Q: A tryptophan sits on a strand of this target, a DUF3304 domain-containing protein from Burkholderia, and a minibinder is modelled against it.

Target: MTFTQFRCLVLTTGFSVFALAACASPDSASDDPSVGGSPALSMVPANHTDRYTVGIYVDKYWAGGVNPQAGGTKSTCCFPGMKDWSKPVTVTWVWGTEEDPATKAITMPRERHSVQVNFPAGGPHRDLDWHKSDTYLCVILRDINTAELAFSPTGSGCMSK

Starting binder: MLKVPIKFKNITKKQIKKLEDFFKKNDIKFKREKLKLLPPSKKSKGRKTYEVEYSIIFKDDKAWKDFQDFDFENQLDAEPGNLIELN

Modelled complex:
Amino acid sequence: MTFTQFRCLVLTTGFSVFALAACASPDSASDDPSVGGSPALSMVPANHTDRYTVGIYVDKYWAGGVNPQAGGTKSTCCFPGMKDWSKPVTVTWVWGTEEDPATKAITMPRERHSVQVNFPAGGPHRDLDWHKSDTYLCVILRDINTAELAFSPTGSGCMSK
Amino acid sequence: MLKVPIKFKNITKKQIKKLEDFFKKNDIKFKREKLKLLPPSKKSKGRKTYEVEYSIIFKDDKAWKDFQDFDFENQLDAEPGNLIELN
């Protein structure tokens, strides 16, 4: 609600920009001070390594698994957003076992990794054109030991990061 | 071996049967821990949907990957909890 609260000037004719009130998604109240405050984001993994993942989490939220050198297709709803996007979260992922295709011997063990990761500064971009708004949280596996987070208006854009 | 608690939200009885048939066909040990009928929502479009929680044991990464493929193909939106490695 909305239009009346901008009328400090409202009774003027030139307030087309008062469509700011049309961003009518209020911050959700949350008991957890680090959670809420913005719209939920779909999580999209992007794996730039040659290792298979068993699974990926952002804090407690499941973000999916992803094949080697793949991502930007499946999304998982949802990461609930942050009240303060400057605060880090924990990204946890598990590399799966690998086998020699001929002998079936295990050549790479299962590995669990967990790191603190910061979001891009300023949080997800919001635009009047929702097609330009960041609605996806990219969970990027850069290498065996490195994860990053990014925002994207498309799921496929996450693999480009 | 992986022990995984998995929650499914907004899943129909038909989908639950299909899921449990998949577990049985693939010799995946499972225990249904909780079944809760959910109130109607826009997403369910009037269909009866449930929240179901399982404790599932995947004998190897292949079984887990087969499940993830099944979950994706059937749009079940599995919510796995903390993966616990056994052995």
């Amino acid at each position: 609600m909305t239009f009346t609260q901008f009328r400090c000037l409202v009774l003027t004719t030139g307030f087309s920009v008062f469509a700011l009130a049309a961003c009518a998604s209020p911050d959700s109240a949350s008991d957890d001070p680090s959670v809420g405050g913005s719209p939920a984001l779909s999580m999209v993994p992007a794996n730039h390594t040659d290792r298979y993942t068993v699974g990926i989490y952002v804090d407690k939220y499941w973000a999916g698994g992803v094949n080697p050198q793949a991502g930007g297709t499946k999304s998982t709803c949802c990461f609930p957003g942050m009240k303060d996007w400057s605060k880090p979260v924990t990204v946890t992922w598990v590399w799966g076992t690998e086998e020699d295709p001929a002998t079936k011997a295990i050549t790479m063990p299962r590995e669990r990794h967990s790191v603190q990761v910061n979001f891009p500064a300023g949080g997800p971009h919001r635009d009047l054109d929702w097609h330009k708004s960041d609605t996806y949280l990219c969970v990027i596996l850069r290498d065996i030991n490195t994860a990053e987070l990014a925002f994207s208006p498309t799921g496929s854009g996450c693999m480009s990061k | 071996m992986l022990k995984v608690p998995i929650k499914f939200k907004n899943i129909t009885k038909k989908q639950i049967k299909k899921l449990e048939d998949f577990f049985k066909k693939n010799d995946i040990k499972f225990k249904r821990e909780k079944l809760k009928l959910l109130p109607p929502s826009k997403k369910s479009k009037g269909r009866k949907t449930y929240e179901v929680e399982y404790s599932i044991i995947f004998k190897d990464d292949k079984a887990w990957k087969d499940f993830q493929d099944f979950d994706f193909e059937n749009q079940l939106d599995a919510e796995p909890g903390n993966l616990i490695e056994l052995n």

How do they meet?

A: The binder's second helix and a following loop lie against the target's strand residues V54, Y57 and W62, with further contacts to loops bearing Y52, N67, K74 and R110. All structures and outcomes here are computed, with no experiment behind them. Each step changes the template, the best design so far.

Q: What does L2V/K65R do?

A: Predicted binding is reduced, with no reliable pose. In the template, L2 rests on target R110, while K65 lies against target Y52 and hydrogen-bonds to N67. Valine may fall short, or arginine's broader tip may fit poorly.

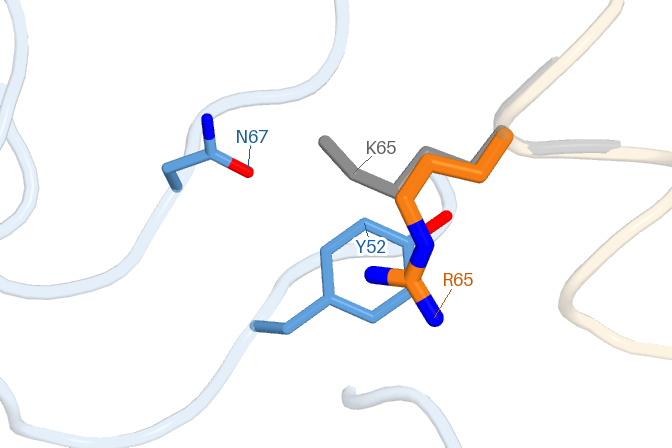
K65R overlaid on the template's pose near target Y52 and N67, with the old side chain gray, the new orange and target residues blue. Only one of the repeated predictions is pictured each time, with dashes for its possible hydrogen bonds; the text follows the consensus of the predictions, so the two can differ.

Q: And F72L/A78Q?

A: It gives a predicted loss, and placement becomes uncertain. Leucine removes the ring lying against target K74, while glutamine adds polar bulk where A78 grazes target W62. Either could be responsible.

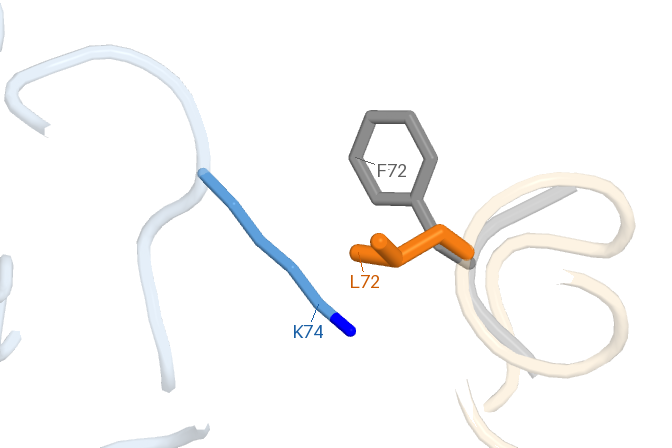
F72L overlaid on the template's pose beside target K74.

Q: How does K62M/N82K fare?

A: Predicted binding is greatly improved, making this the template. Binder K62 has no lasting contact, whereas methionine nestles against target Y52 and E99. K82 trades asparagine's hydrogen bond to target R112 for packing on Y57 and W62. Long aliphatic chains plausibly suit these rings, but the pose also shifts, drawing binder D61 against target V54 and G96.

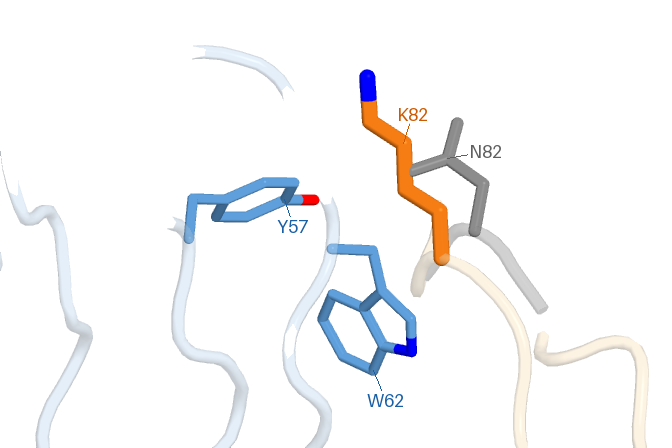
N82K near target Y57 and W62, with the old binder overlaid on the new pose.

Q: What about W64Y/K65F?

A: The predicted loss is large, with no dependable pose. Template W64 covers target V54 and hydrogen-bonds to the T53 backbone, while K65 lies along target Y52 and P68. A rigid phenyl ring may fit badly where lysine can bend.

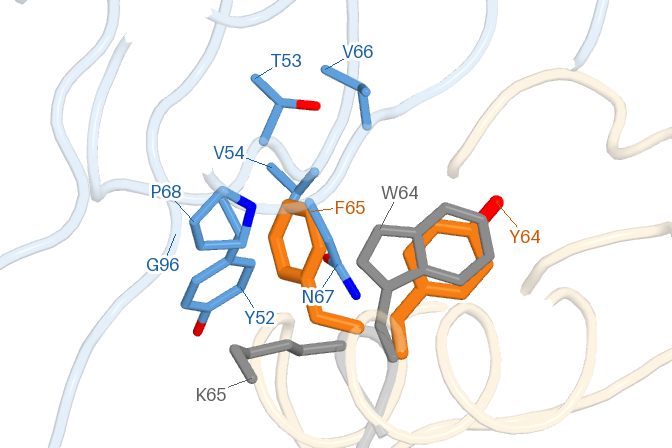
W64Y/K65F overlaid on the template's pose near target Y52, V54, N67 and P68.

Q: And D69Y/A78Y?

A: Predicted binding is reduced. Y69 leans on target N67 without aspartate's hydrogen bond, and Y78 only brushes target K74, losing alanine's backbone bond. The pose shifts, perhaps to accommodate the rings.

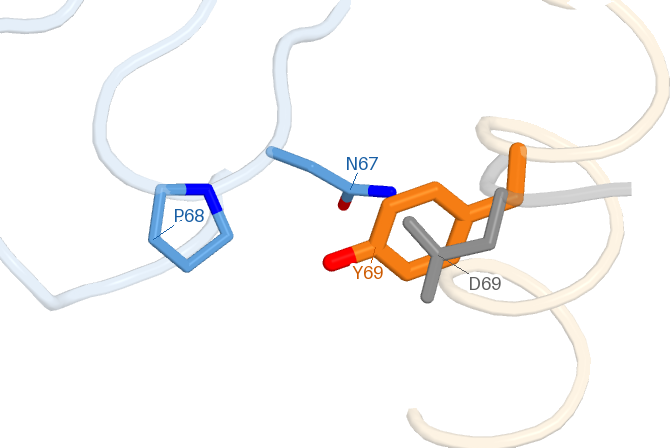
D69Y beside target N67 and P68.

Q: What follows from D60N/M62Q?

A: A large predicted loss, without a trustworthy pose. Neutralizing D60 should ease repulsion from target E99, so suspicion falls on polar glutamine replacing methionine against target Y52, though neither swap is isolated.

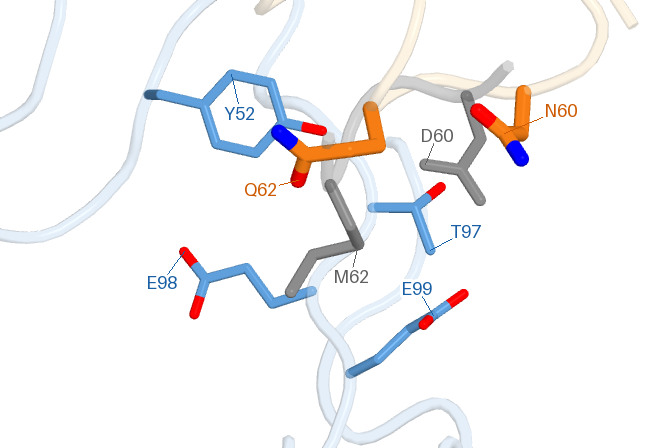
D60N/M62Q near target Y52, T97, E98 and E99.

Q: How about L37P/L83Y?

A: This brings a predicted gain and becomes the template. Position 37 makes no lasting contact either way. Y83, like leucine, sits against target V54 and W62, where its broader ring may fit better. Binder W64's hydrogen bond also moves to the target V54 backbone.

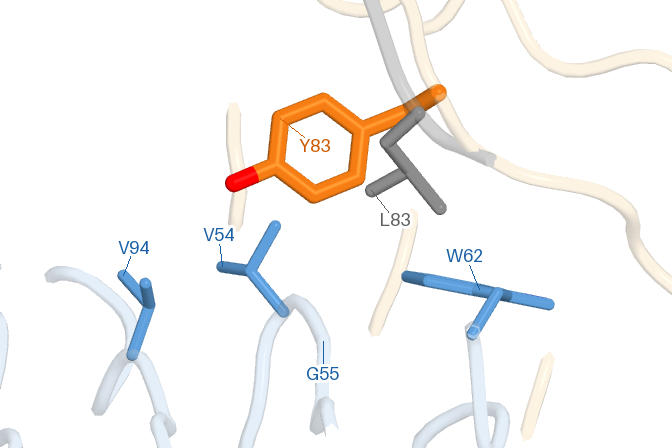
L83Y among target V54, G55, W62 and V94.

Q: And D61A/Q68P?

A: Predicted binding is sharply reduced, and no clear pose emerges. Alanine cannot reproduce D61's salt bridge to target R110 or its hydrogen bonds to T97. Proline forfeits Q68's bonds to target T53, V66 and N67, and may distort the helix.

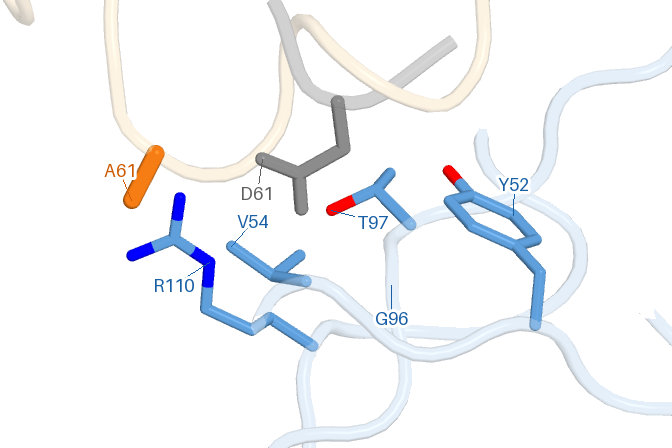
D61A overlaid on the template's pose near target Y52, T97 and R110.

Q: What does M62K/Q68R/K82N/Y83L do?

A: It produces a large predicted loss and an uncertain pose. Positions 62, 82 and 83 revert to their starting residues, altering the packing against target E99, Y57 and W62. Arginine also replaces the glutamine bonded to target N67, so blame cannot be assigned.

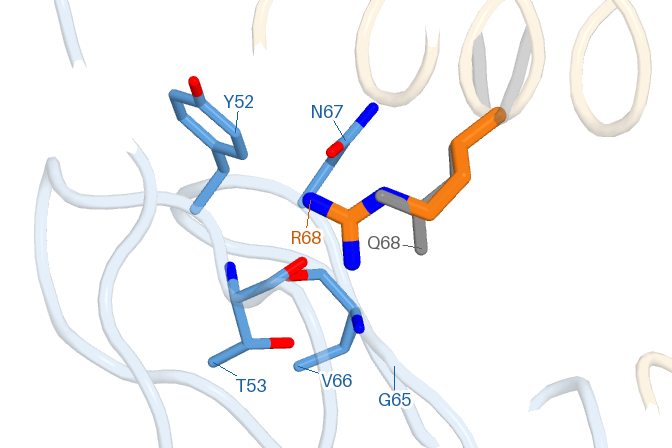
Q68R overlaid on the template's pose near target T53, V66 and N67.

Q: And W64L/P80L?

A: Predicted binding is reduced, in a different pose. L64 still touches target V54 but lacks tryptophan's hydrogen bond. L80 meets target F15 instead of bonding through its backbone to W62, perhaps because proline helps shape that binder loop.

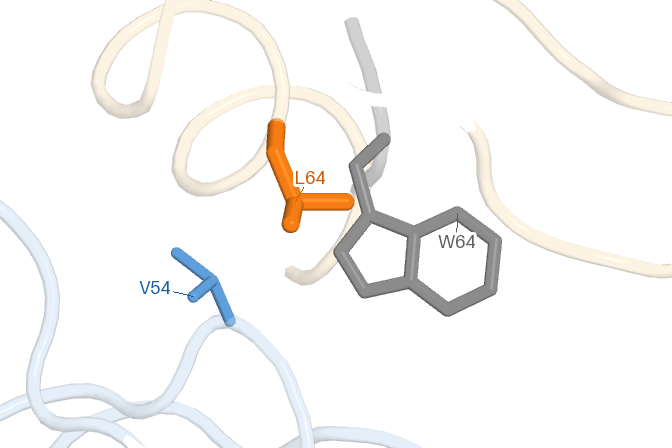
W64L beside target V54, with the old binder overlaid on the new pose.

Q: What comes of A78K/E85Q?

A: A steep predicted loss, with no settled placement. Glutamine lacks the charge for E85's salt bridge to target R110. Lysine puts positive charge where A78's backbone bonds to target K74, possibly causing repulsion.

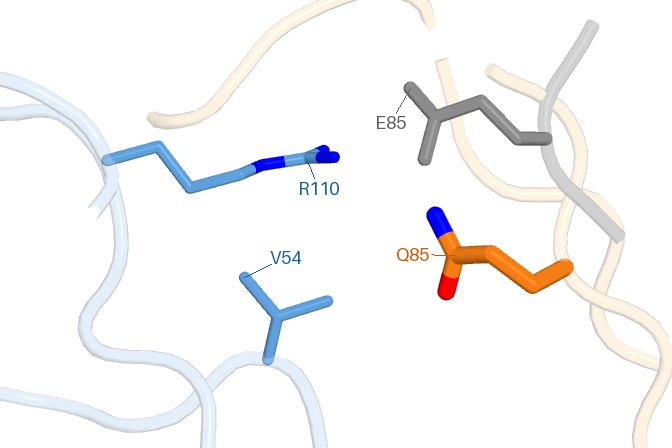
E85Q overlaid on the template's pose near target V54 and R110.

Q: And W64I/K65L/A78Q/Y83F?

A: Predicted binding is greatly reduced, and the binder sits elsewhere. I64 and L65 leave target V54 and Y52 for the area around Y61. Q78 bonds to the target C77 backbone instead of K74, and F83 moves from target V54 and W62 to T135. These new contacts apparently compensate poorly.

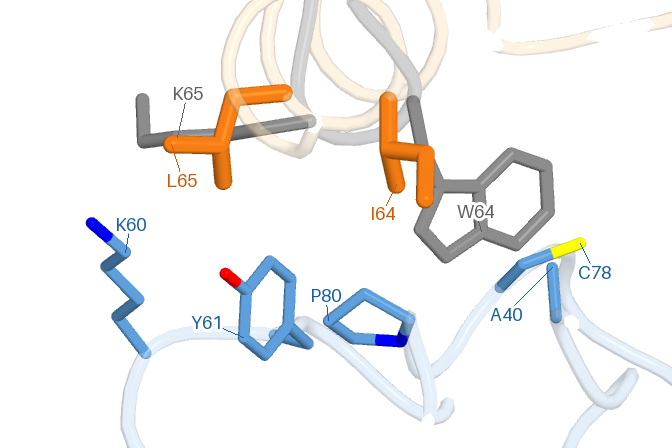
W64I/K65L near target K60, Y61 and P80, with the old binder overlaid on the new pose.

Q: How does K65M/P80A turn out?

A: The predicted loss is large, and the pose unreliable. Methionine keeps much of lysine's length for target Y52 and P68 but lacks its charge. Alanine may loosen the loop that bonds to target W62.

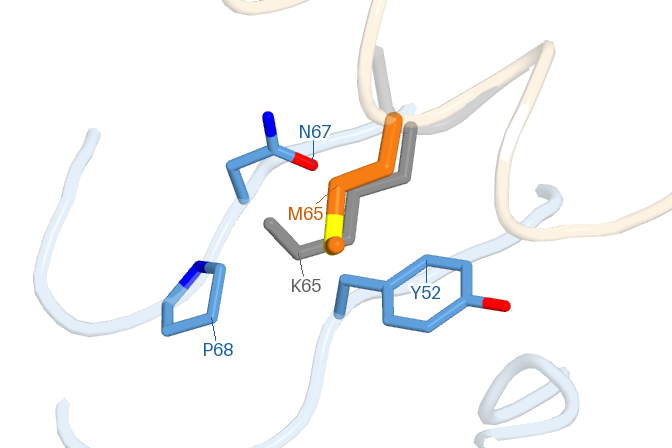
K65M overlaid on the template's pose near target Y52, N67 and P68.

Q: What about W64Y/Q68K/K82N/I84E?

A: Predicted binding is improved, and this becomes the template. Y64 stays on target V54 without tryptophan's hydrogen bond. K68 keeps the bond to the target T53 backbone and rests on N67. N82 retains the packing on target Y57 and W62 and adds a hydrogen bond to Y57, which may help. Position 84 has no lasting contact either way. W64Y and K82N both appear in earlier losses, so their partners evidently matter.

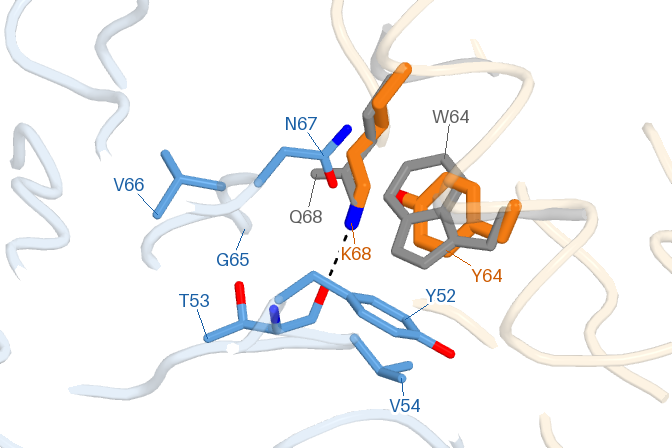
W64Y/Q68K near target T53, V54 and N67.

Q: And K65M/K68S?

A: Predicted binding is heavily reduced, with no convincing pose. Methionine again replaces the lysine along target Y52 and P68, and serine is probably too short to span target T53 and N67.

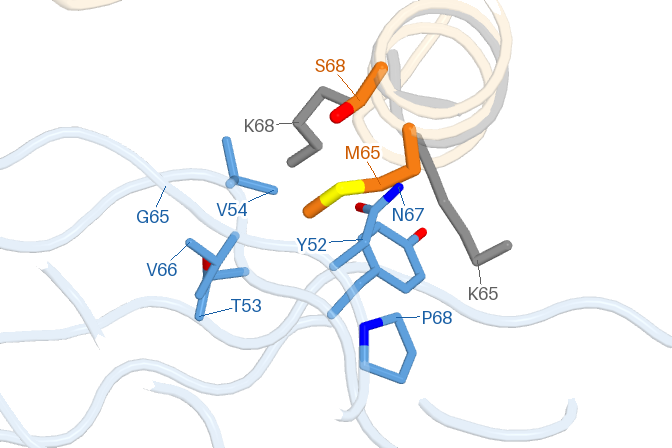
K65M/K68S overlaid on the template's pose near target Y52, T53, N67 and P68.

Q: What does A78G/Y83I do?

A: It causes a large predicted loss. G78 keeps the backbone bond to target K74, and I83 still touches target V54 and W62, so the contacts do not explain it. A floppier loop or the missing ring might.

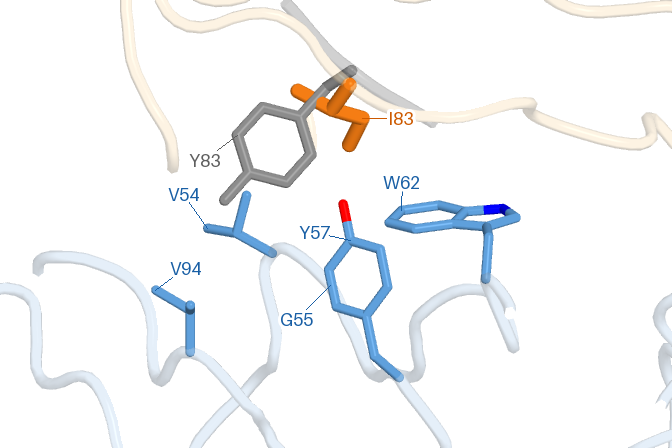
Y83I among target V54, Y57, W62 and V94.

Q: And P80L/E85K?

A: Predicted binding is strongly reduced, leaving the pose uncertain. Lysine turns E85's attraction to target R110 into likely repulsion, and leucine removes the proline whose backbone bonds to target W62.

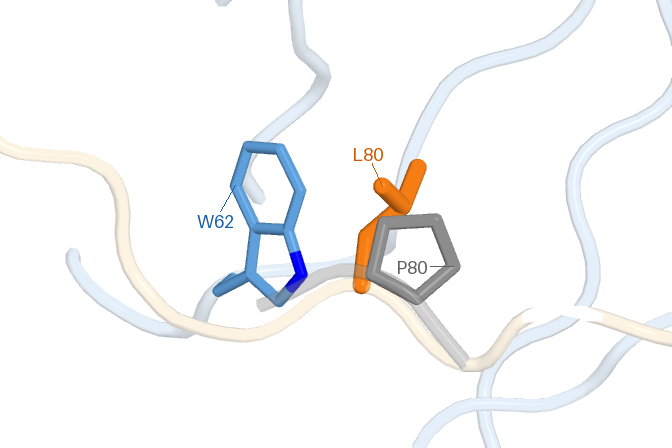
P80L overlaid on the template's pose beside target W62.

Q: Which design is best overall?

A: The one carrying L37P/K62M/W64Y/Q68K/L83Y/I84E, with position 82 back to asparagine. Its modelled interface is confident, and predicted binding is greatly improved over the start.

Final binder: MLKVPIKFKNITKKQIKKLEDFFKKNDIKFKREKLKPLPPSKKSKGRKTYEVEYSIIFKDDMAYKDFKDFDFENQLDAEPGNYEELN

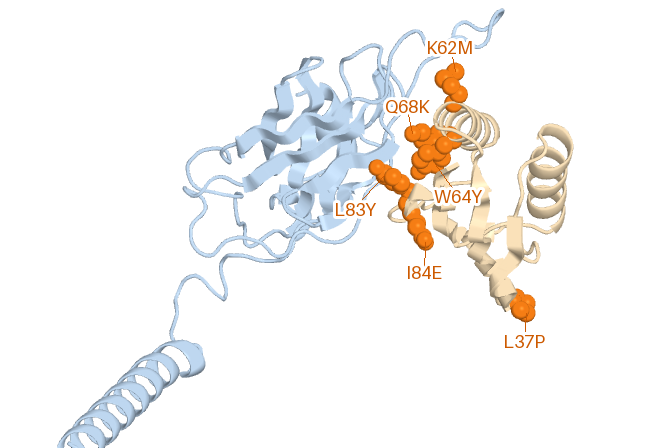
The final complex, with the target pale blue, the binder pale orange and side chains differing from the start as orange spheres.

Q: What does this target want from a binder?

A: The predictions favor acids at binder 61 and 85 facing target R110, with D61 also bonding to T97. They favor methionine at 62 and lysine at 65 against target Y52, and aromatic rings at 64 and 83 over target V54, with Y83 also meeting W62.

Around these, they favor a long hydrogen-bond donor at 68, lysine or glutamine, for the target T53 backbone, along with D69 bonding to target N67 and N82 to Y57. A78 and P80 supply backbone bonds to target K74 and W62.

Designs fare worse when they remove the acids facing R110, put aliphatic residues at 64, insert proline in the helix, or replace K65, A78 or P80. Since every step combines swaps, each of these preferences is an inference.